Reshaping a minibinder for the Argonaute PAZ domain

A lysine on a loop of the target met the starting binder in two ways: its backbone hydrogen-bonded to a glycine, while its charged tip paired with a glutamate. That target was the PAZ domain of Argonaute from Schizosaccharomyces pombe, and its partner was a minibinder of 93 residues.

The target sequence: SLLQILMEYTDCSNVRDLTRFDLKRLSRKFRFLKVTCQHRNNVGTDLANRVYSIEGFSSKSASDSFFVRRLNGEEQKISVAEYFLENHNVRLQYPNLPCILVKNGAMLPIEFCFVVK

The starting binder: SDELRERLLEKMREFREELILGQFLYYMQELIENGVPDEERIEFLYEVAEDEESAEKIKEFIDSLSEEEYKELVEFFRNALEEGVYGPFNLDI

Folding the sequences together gives this model.
């Protein structure tokens, strides 16, 4: 998993120690790496098989990174953490870690990313 | 301005379809957070670009802006990034 790789690279013994690192500084090391986004509610779906290319790490955590969507003609701001809970019924275990910004403009929680070869 | 905002939204839709939206967003994030001077914006774009073709598409948009429009774009993204907002799109992930 991407989390395991990051922990090995930073020599962290637990995931919460990663929040003390400026993971954004590692963006160049991890750019263009290919990942899938997998969680308990997308097993066996086309979404679980979709491959994304990493562009970099977000500056803010998954709970503080937002995109705007339109709902009934009004703009609604939703965080990455809220999106996964609302749309996939999956609560992030590590919402304080940055997201992965990928080629199509999506933001993925690090904890769901798995490196593909 | 409302006109620039609409031009930006339309361009971002195009970048999404061409699978370079992520590169554009990353470029704007790094441009702002590294305090890149306005005159270095294109040089910096090529430093962070994935490939030359993608860089040229982003450059075309940036070059289409007057100096005043560019400053407005940067301020818009600076304010958005301070609030953690990366874009106005629903993305299917």
């Amino acid at each position: 998993s991407l989390l395991q790789i990051l922990m090995e690279y930073t020599d962290c013994s637990n995931v919460r120690d990663l929040t003390r690192f400026d993971l954004k500084r590692l963006s160049r090391k991890f750019r263009f790496l290919k990942v899938t986004c997998q969680h308990r509610n997308n097993v066996g779906t086309d979404l679980a098989n979709r491959v994304y290319s990493i562009e970099g790490f977000s500056s803010k955590s998954a709970s503080d990174s937002f995109f705007v969507r339109r709902l009934n003609g009004e703009e609604q701001k939703i965080s990455v953490a809220e999106y996964f809970l609302e749309n996939h019924n999956v609560r992030l275990q590590y919402p304080n870690l940055p997201c992965i910004l990928v080629k199509n403009g999506a933001m993925l929680p690090i904890e769901f990313c798995f490196v593909v070869k | 301005s409302d006109e620039l905002r609409e031009r930006l939204l339309e361009k971002m839709r195009e970048f999404r379809e061409e699978l370079i939206l992520g590169q554009f967003l990353y470029y704007m994030q790094e441009l702002i957070e590294n305090g890149v001077p306005d005159e270095e914006r294109i040089e910096f774009l090529y430093e962070v670009a994935e490939d030359e073709e993608s860089a040229e598409k982003i450059k075309e948009f940036i070059d289409s802006l007057s100096e005043e429009e560019y400053k407005e774009l940067v301020e818009f993204f600076r304010n958005a990034l301070e609030e953690g907002v990366y874009g106005p799109f629903n993305l299917d992930i």

The lysine was K103. Binder helix 2 ran from there past target E55 toward K24 and S59, while the binder's tail followed the target strand from F66 to V68 and ended against target Y83 and F84. Every structure and binding outcome here was computed, not measured. Each trial added mutations to the best design so far, called the template.

Trial 1. Together, L21Q, E33K and G84K were predicted to weaken binding greatly. Binder L21 had rested on target G105, E33 had formed a salt bridge with target K24, and G84 had bonded backbone to backbone with target F66. A lysine facing K24 may have been repelled, but no reliable bound arrangement emerged to test that idea.

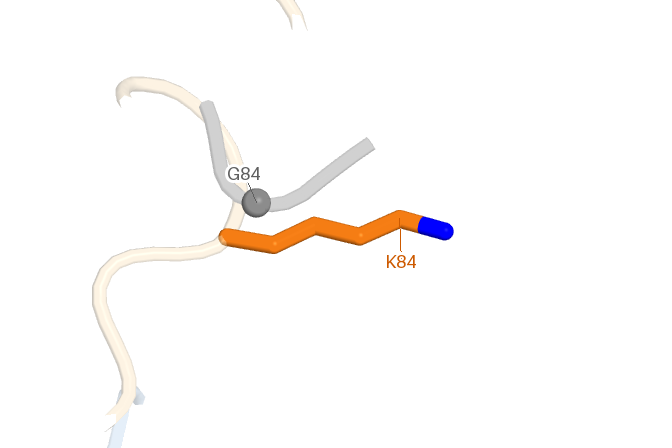
G84K, with the old binder laid onto the new pose, the old side chain gray and the new one orange; target residues, blue in close-ups, are too distant to appear here. Throughout, dashed lines are the polar contacts of just the one model drawn; the text counts only contacts that most of the models share.

Trial 2. Q23S, V48L and I93P were predicted to strengthen binding, and this design became the template. Where glutamine had only leaned on target E55, the short serine made a hydrogen bond. Binder position 48 kept its backbone bond to target R31. The terminal proline gave up backbone bonds to target Y83 and H88, settling against C37, Y52, F84 and L108, largely nonpolar company for its ring. No single mutation could be credited.

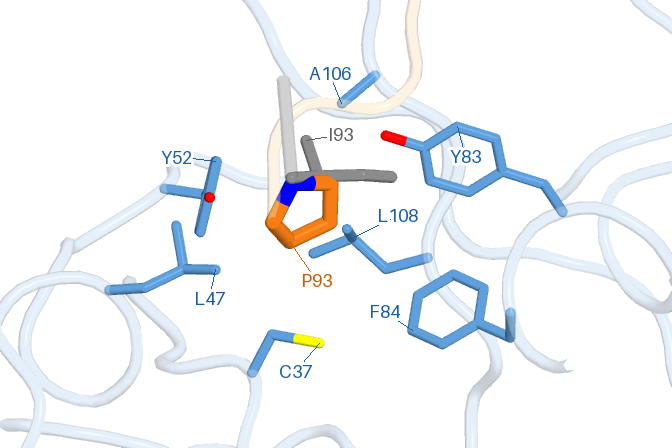
I93P among target C37, Y52, Y83, F84 and L108.

Trial 3. With Q29N and G87W, predicted binding weakened sharply. Binder Q29 had hydrogen-bonded to the target backbone at F57 and S59, and G87 to that of V68. Asparagine, one carbon shorter, may have fallen short, or tryptophan may have crowded the strand; the complex was too uncertain to tell.

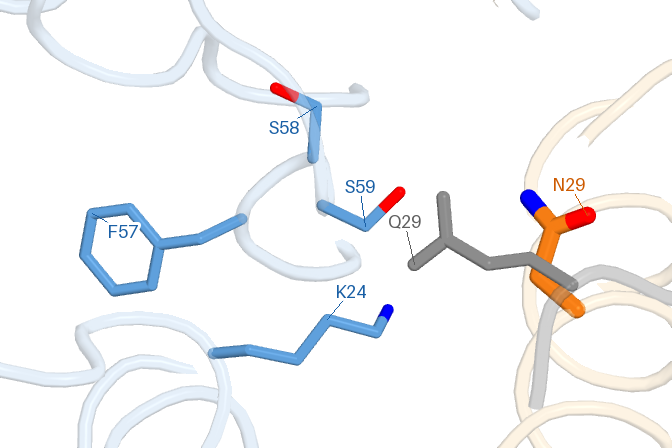
Q29N with target K24, F57, S58 and S59.

Trial 4. S23Q and L48V, two reversions, came with P88L and were predicted to weaken binding substantially. Binder position 23 lost its hydrogen bond to target E55, and nearby binder Y26 slipped off target E55 and L101. Contacts at binder positions 48 and 88 were unchanged, which pointed tentatively to the loss of serine.

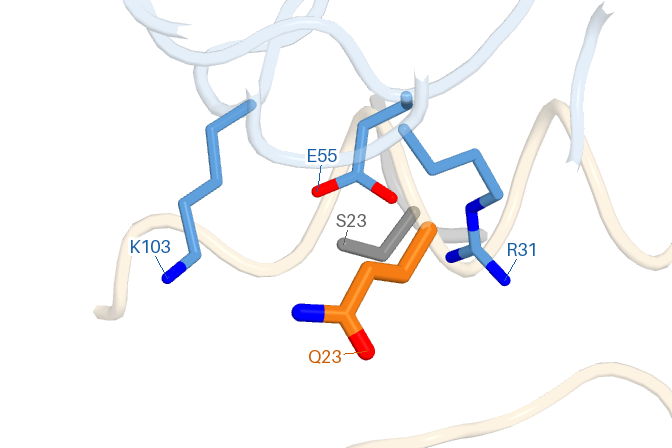
S23Q beside target R31, E55 and K103.

Trial 5. The pair L19H and G22K left predicted binding far weaker. Binder L19 had lain against target N104, and G22 had bonded to the backbone of target K103. Having no side chain, glycine probably let the helix approach closely, though the mutant could not be placed with any certainty.

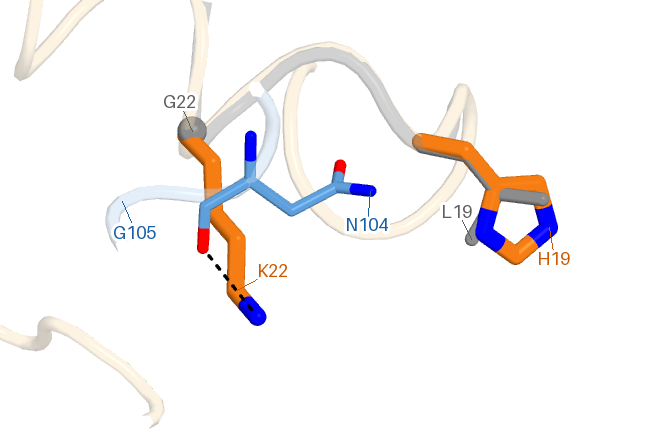
G22K and L19H near target N104 and G105, with the old binder laid onto the new pose.

Trial 6. S23N with L81H was predicted to weaken binding severely. Asparagine still hydrogen-bonded to target E55, so that bond alone was apparently not enough. Binder Y26 lost its packing on target E55, G56 and L101, suggesting that a residue larger than serine at 23 unsettled its neighbour. Binder position 81 only grazed the target before and after, although histidine could have disturbed the binder's own fold.

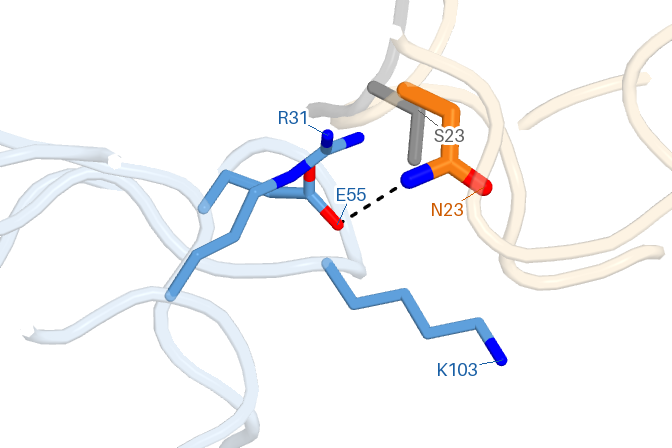
S23N with target R31, E55 and K103.

Trial 7. For G22Y, L91V and P93M, the prediction was much weaker binding. The mutations replaced the glycine beside target K103, a leucine lying on target F67, Y83 and M107, and the proline against target F84 and L108. Without a dependable model of the complex, effects at the helix and the tail could not be separated.

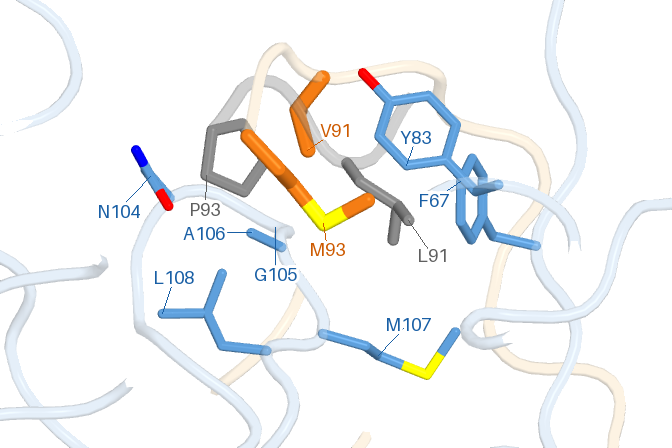
P93M and L91V with target F67, Y83, M107 and L108.

Trial 8. Combining G22Q, Y26L and A49D was predicted to weaken binding greatly. Binder Q22 kept the backbone bond to target K103 and added packing around it, and D49 reached target F32. Yet leucine only brushed target E55, where tyrosine had covered R31, E55, G56 and L101. Binder S23 and Q29 also lost hydrogen bonds, so the new contacts seemingly came at the expense of the helix's fit.

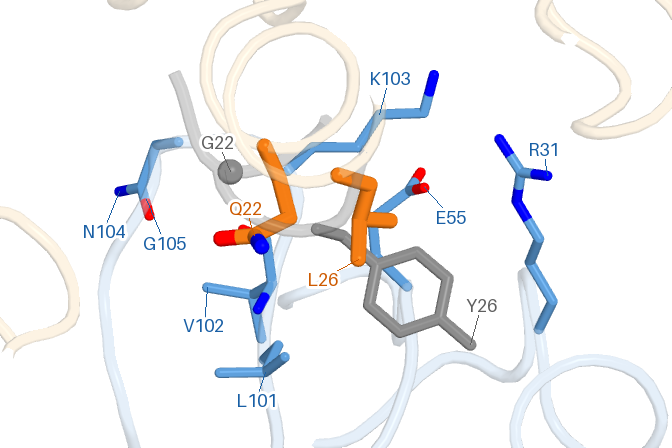
G22Q and Y26L facing target R31, E55, L101 and K103.

Trial 9. G87F and L91F left predicted binding about the same, and the template stood. Binder F87 retained the backbone bond to target V68 and laid its ring on F67, G105 and M107. Binder position 91 moved from target F67, Y83 and M107 to N104, G105 and A106. The tail appeared to exchange one set of contacts for another of similar value.

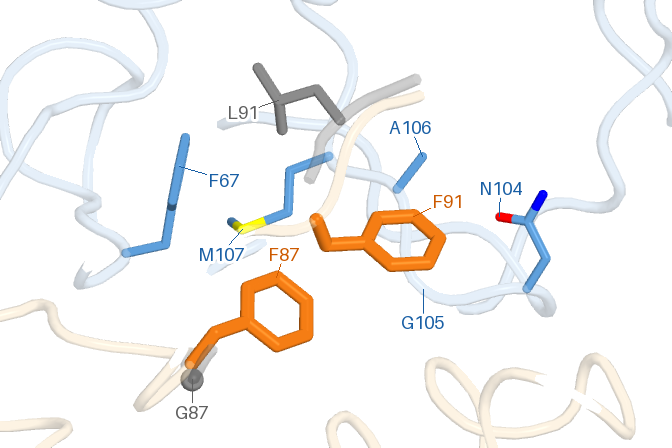
L91F and G87F near target F67, N104, G105 and M107, with the old binder laid onto the new pose.

Trial 10. F89Y and L91M made little difference to predicted binding and were not kept. Tyrosine added a hydrogen bond to the backbone of target M107, and the flexible methionine extended to target V80 and F84. Meanwhile binder Q29 lost its bonds to target S59, perhaps cancelling those gains.

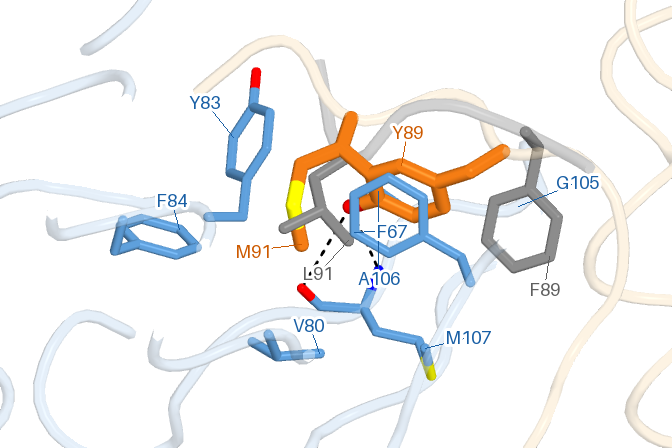
L91M and F89Y among target F67, V80, Y83, F84 and M107.

Trial 11. G22L, Q29I and V85N brought a large predicted weakening of binding. No trustworthy complex resulted. Leucine added bulk where glycine had met target K103, and isoleucine lacked the amide suited to bonding with target F57 and S59. Either could have mattered, as could replacing the valine that had touched target K77.

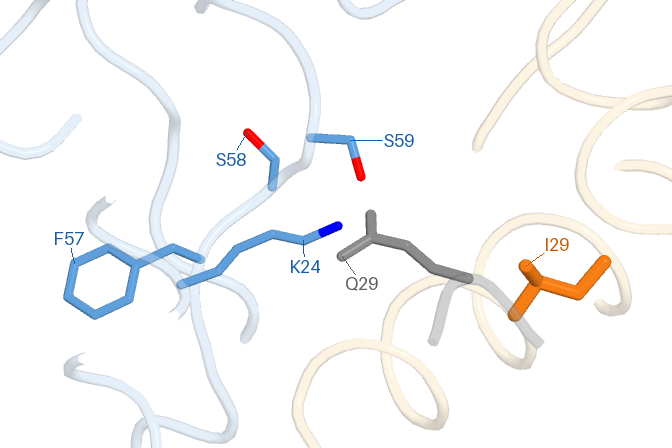
Q29I with target K24, F57, S58 and S59.

Trial 12. With L19G and V85Y, binding was predicted to strengthen, and both entered the template. Valine had contacted only target K77, whereas the broader tyrosine also reached F66, an aromatic partner. Glycine largely gave up the contact with target N104, and binder S23 gained a backbone bond to target K103. A more pliable loop before helix 2, the added ring, or both may have helped.

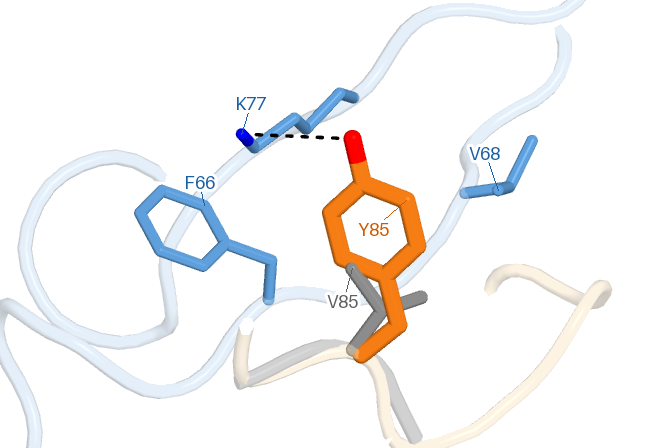
V85Y beside target F66, V68 and K77.

Trial 13. Y85E and P93I were predicted to leave binding essentially unchanged, so the template remained. Glutamate traded packing on target F66 for a salt bridge with K77. Isoleucine regained backbone bonds to target Y83 and H88 while still packing on F84 and L108. Both positions seemed to accept alternatives, unless opposing effects had cancelled.

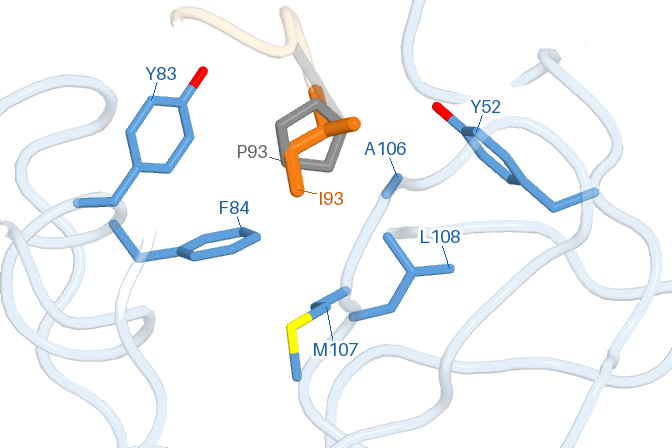
P93I among target Y52, Y83, F84 and L108.

Trial 14. D2E and D92P were predicted to weaken binding. Binder position 2 had no lasting contact with the target in either form. Binder D92 had hydrogen-bonded to target R50 and Y83; proline instead lay against F67, Y83 and F84, with a backbone bond to Y83. Its rigid ring may have redirected the tail, since binder P93 lost contact with target Y83.

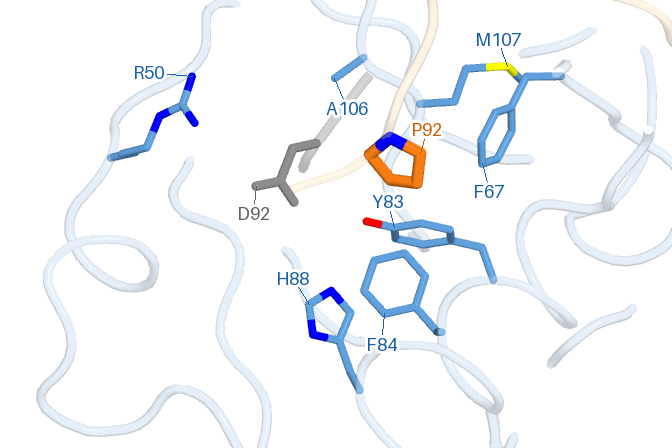
D92P with target R50, F67, Y83 and F84.

Trial 15. N34E and S54T were predicted to strengthen binding slightly, and both were carried forward. Binder position 34, previously without a stable contact, formed a salt bridge with target K24, joining binder E30 and E33 around that positive charge. Threonine preserved serine's hydrogen bond to target K103. The new charge pair was the likelier explanation, although it was never tried alone.

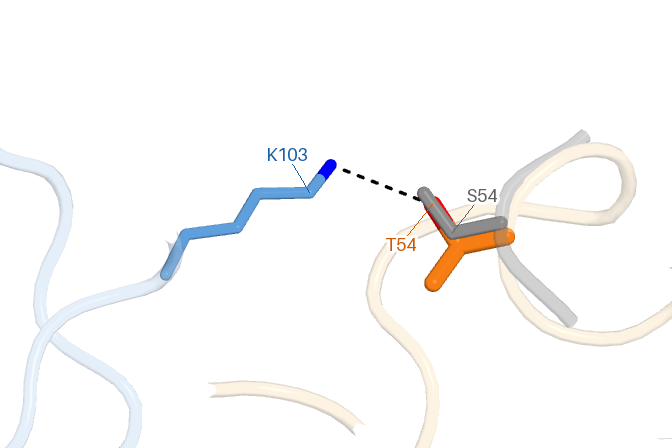
S54T next to target K103.

Trial 16. After G84D and G87F, predicted binding was weaker. Aspartate kept the backbone bond to target F66 and paired with K60, but also sat near the negative D64. Binder Y86 lost its packing on target S58 and its bond to the S59 backbone. Binder position 87 made only glancing contacts, and G87F had been tolerated in trial 9, so suspicion fell on the aspartate.

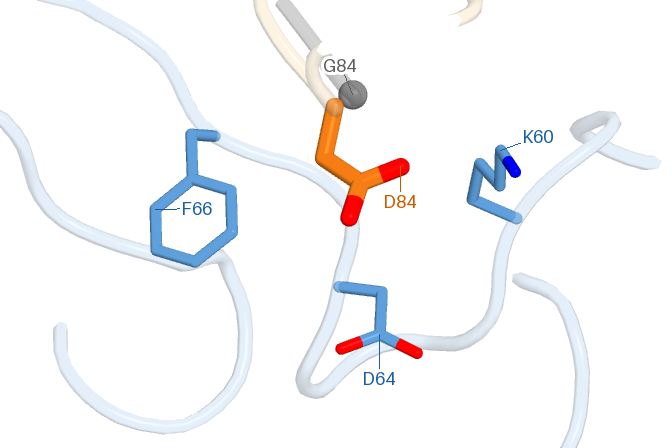
G84D with target K60, D64 and F66.

Trial 17. E50K together with F89Y was predicted to weaken binding. Binder E50 had paired with target K103 despite lying near the like-charged E55. Lysine paired with E55 instead and hydrogen-bonded to target R31, S53 and I54, while binder position 89 lost its faint touch on target F67. The bridge from binder E34 to target K24 also disappeared. The two lost salt bridges may have been worth more than the new bonds.

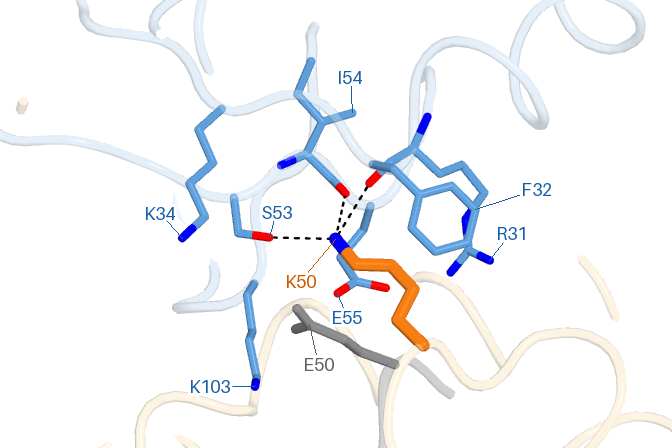
E50K among target R31, F32, S53, I54, E55 and K103.

Trial 18. Q29V and G84V were predicted to weaken binding drastically. Valine at 29 could not reproduce glutamine's bonds to target F57 and S59 and merely skimmed K24, while binder Y26 came away from target G56 and L101. Valine at 84 kept the backbone bond to target F66 and touched K60 and S65, making the lost glutamine the more plausible cause.

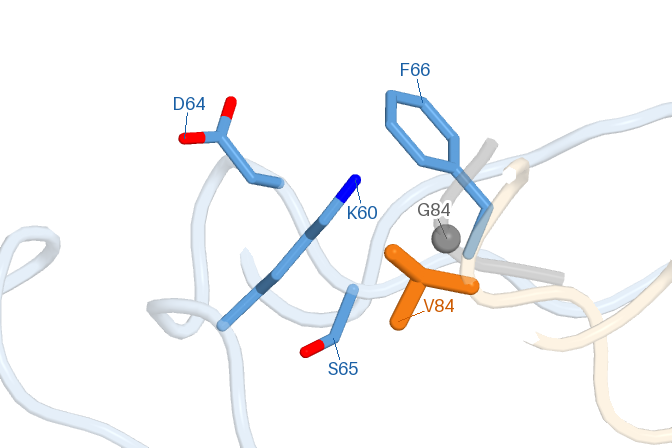
G84V with target K60, D64, S65 and F66.

The best design overall came from trial 15 and carried L19G, Q23S, N34E, V48L, S54T, V85Y and I93P. It was predicted to bind far more strongly than the starting binder, with moderate confidence in the modelled interface.

Its sequence: SDELRERLLEKMREFREEGILGSFLYYMQELIEEGVPDEERIEFLYELAEDEETAEKIKEFIDSLSEEEYKELVEFFRNALEEGYYGPFNLDP

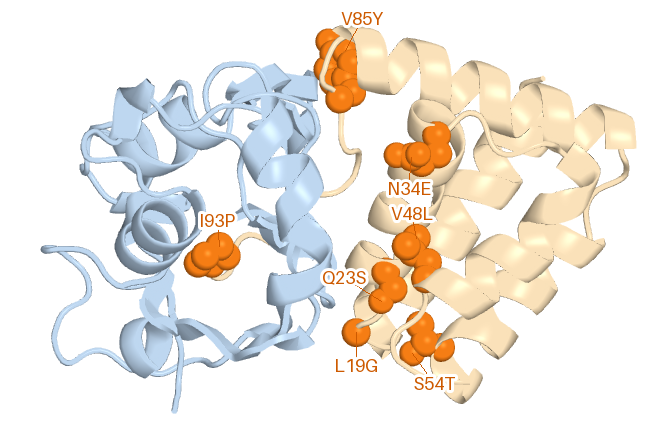
The whole final complex, with the target pale blue, the binder pale orange and side chains that differ from the start as orange spheres.

What the predictions favored, bearing in mind that mutations always came in groups, was above all a closely seated helix 2. That meant glycine at binder position 22 against the backbone of target K103, a small serine at 23 bonding to target E55, tyrosine at 26 spread over target R31, G56 and L101, and glutamine at 29 reaching the target backbone at F57 and S59. Around this core they favored acidic side chains, at binder positions 30, 33 and 34 for target K24 and at 50 and 51 for target K103, which also took a hydroxyl from binder position 54.

In the binder's tail, they favored glycine at 84 and tyrosine at 86 bonding to the backbone of target F66, tyrosine or perhaps glutamate at 85 beside target K77, and a nonpolar proline or isoleucine at 93 against target F84 and L108. Binder positions 87, 89 and 91 accepted some larger or more flexible side chains without net benefit. The changes to avoid, by these predictions, were a side chain at 22 or 84, an amide at 23, loss of the ring at 26, a shorter or nonpolar residue at 29, proline at 92, and lysine in place of the acids facing the target's own lysines.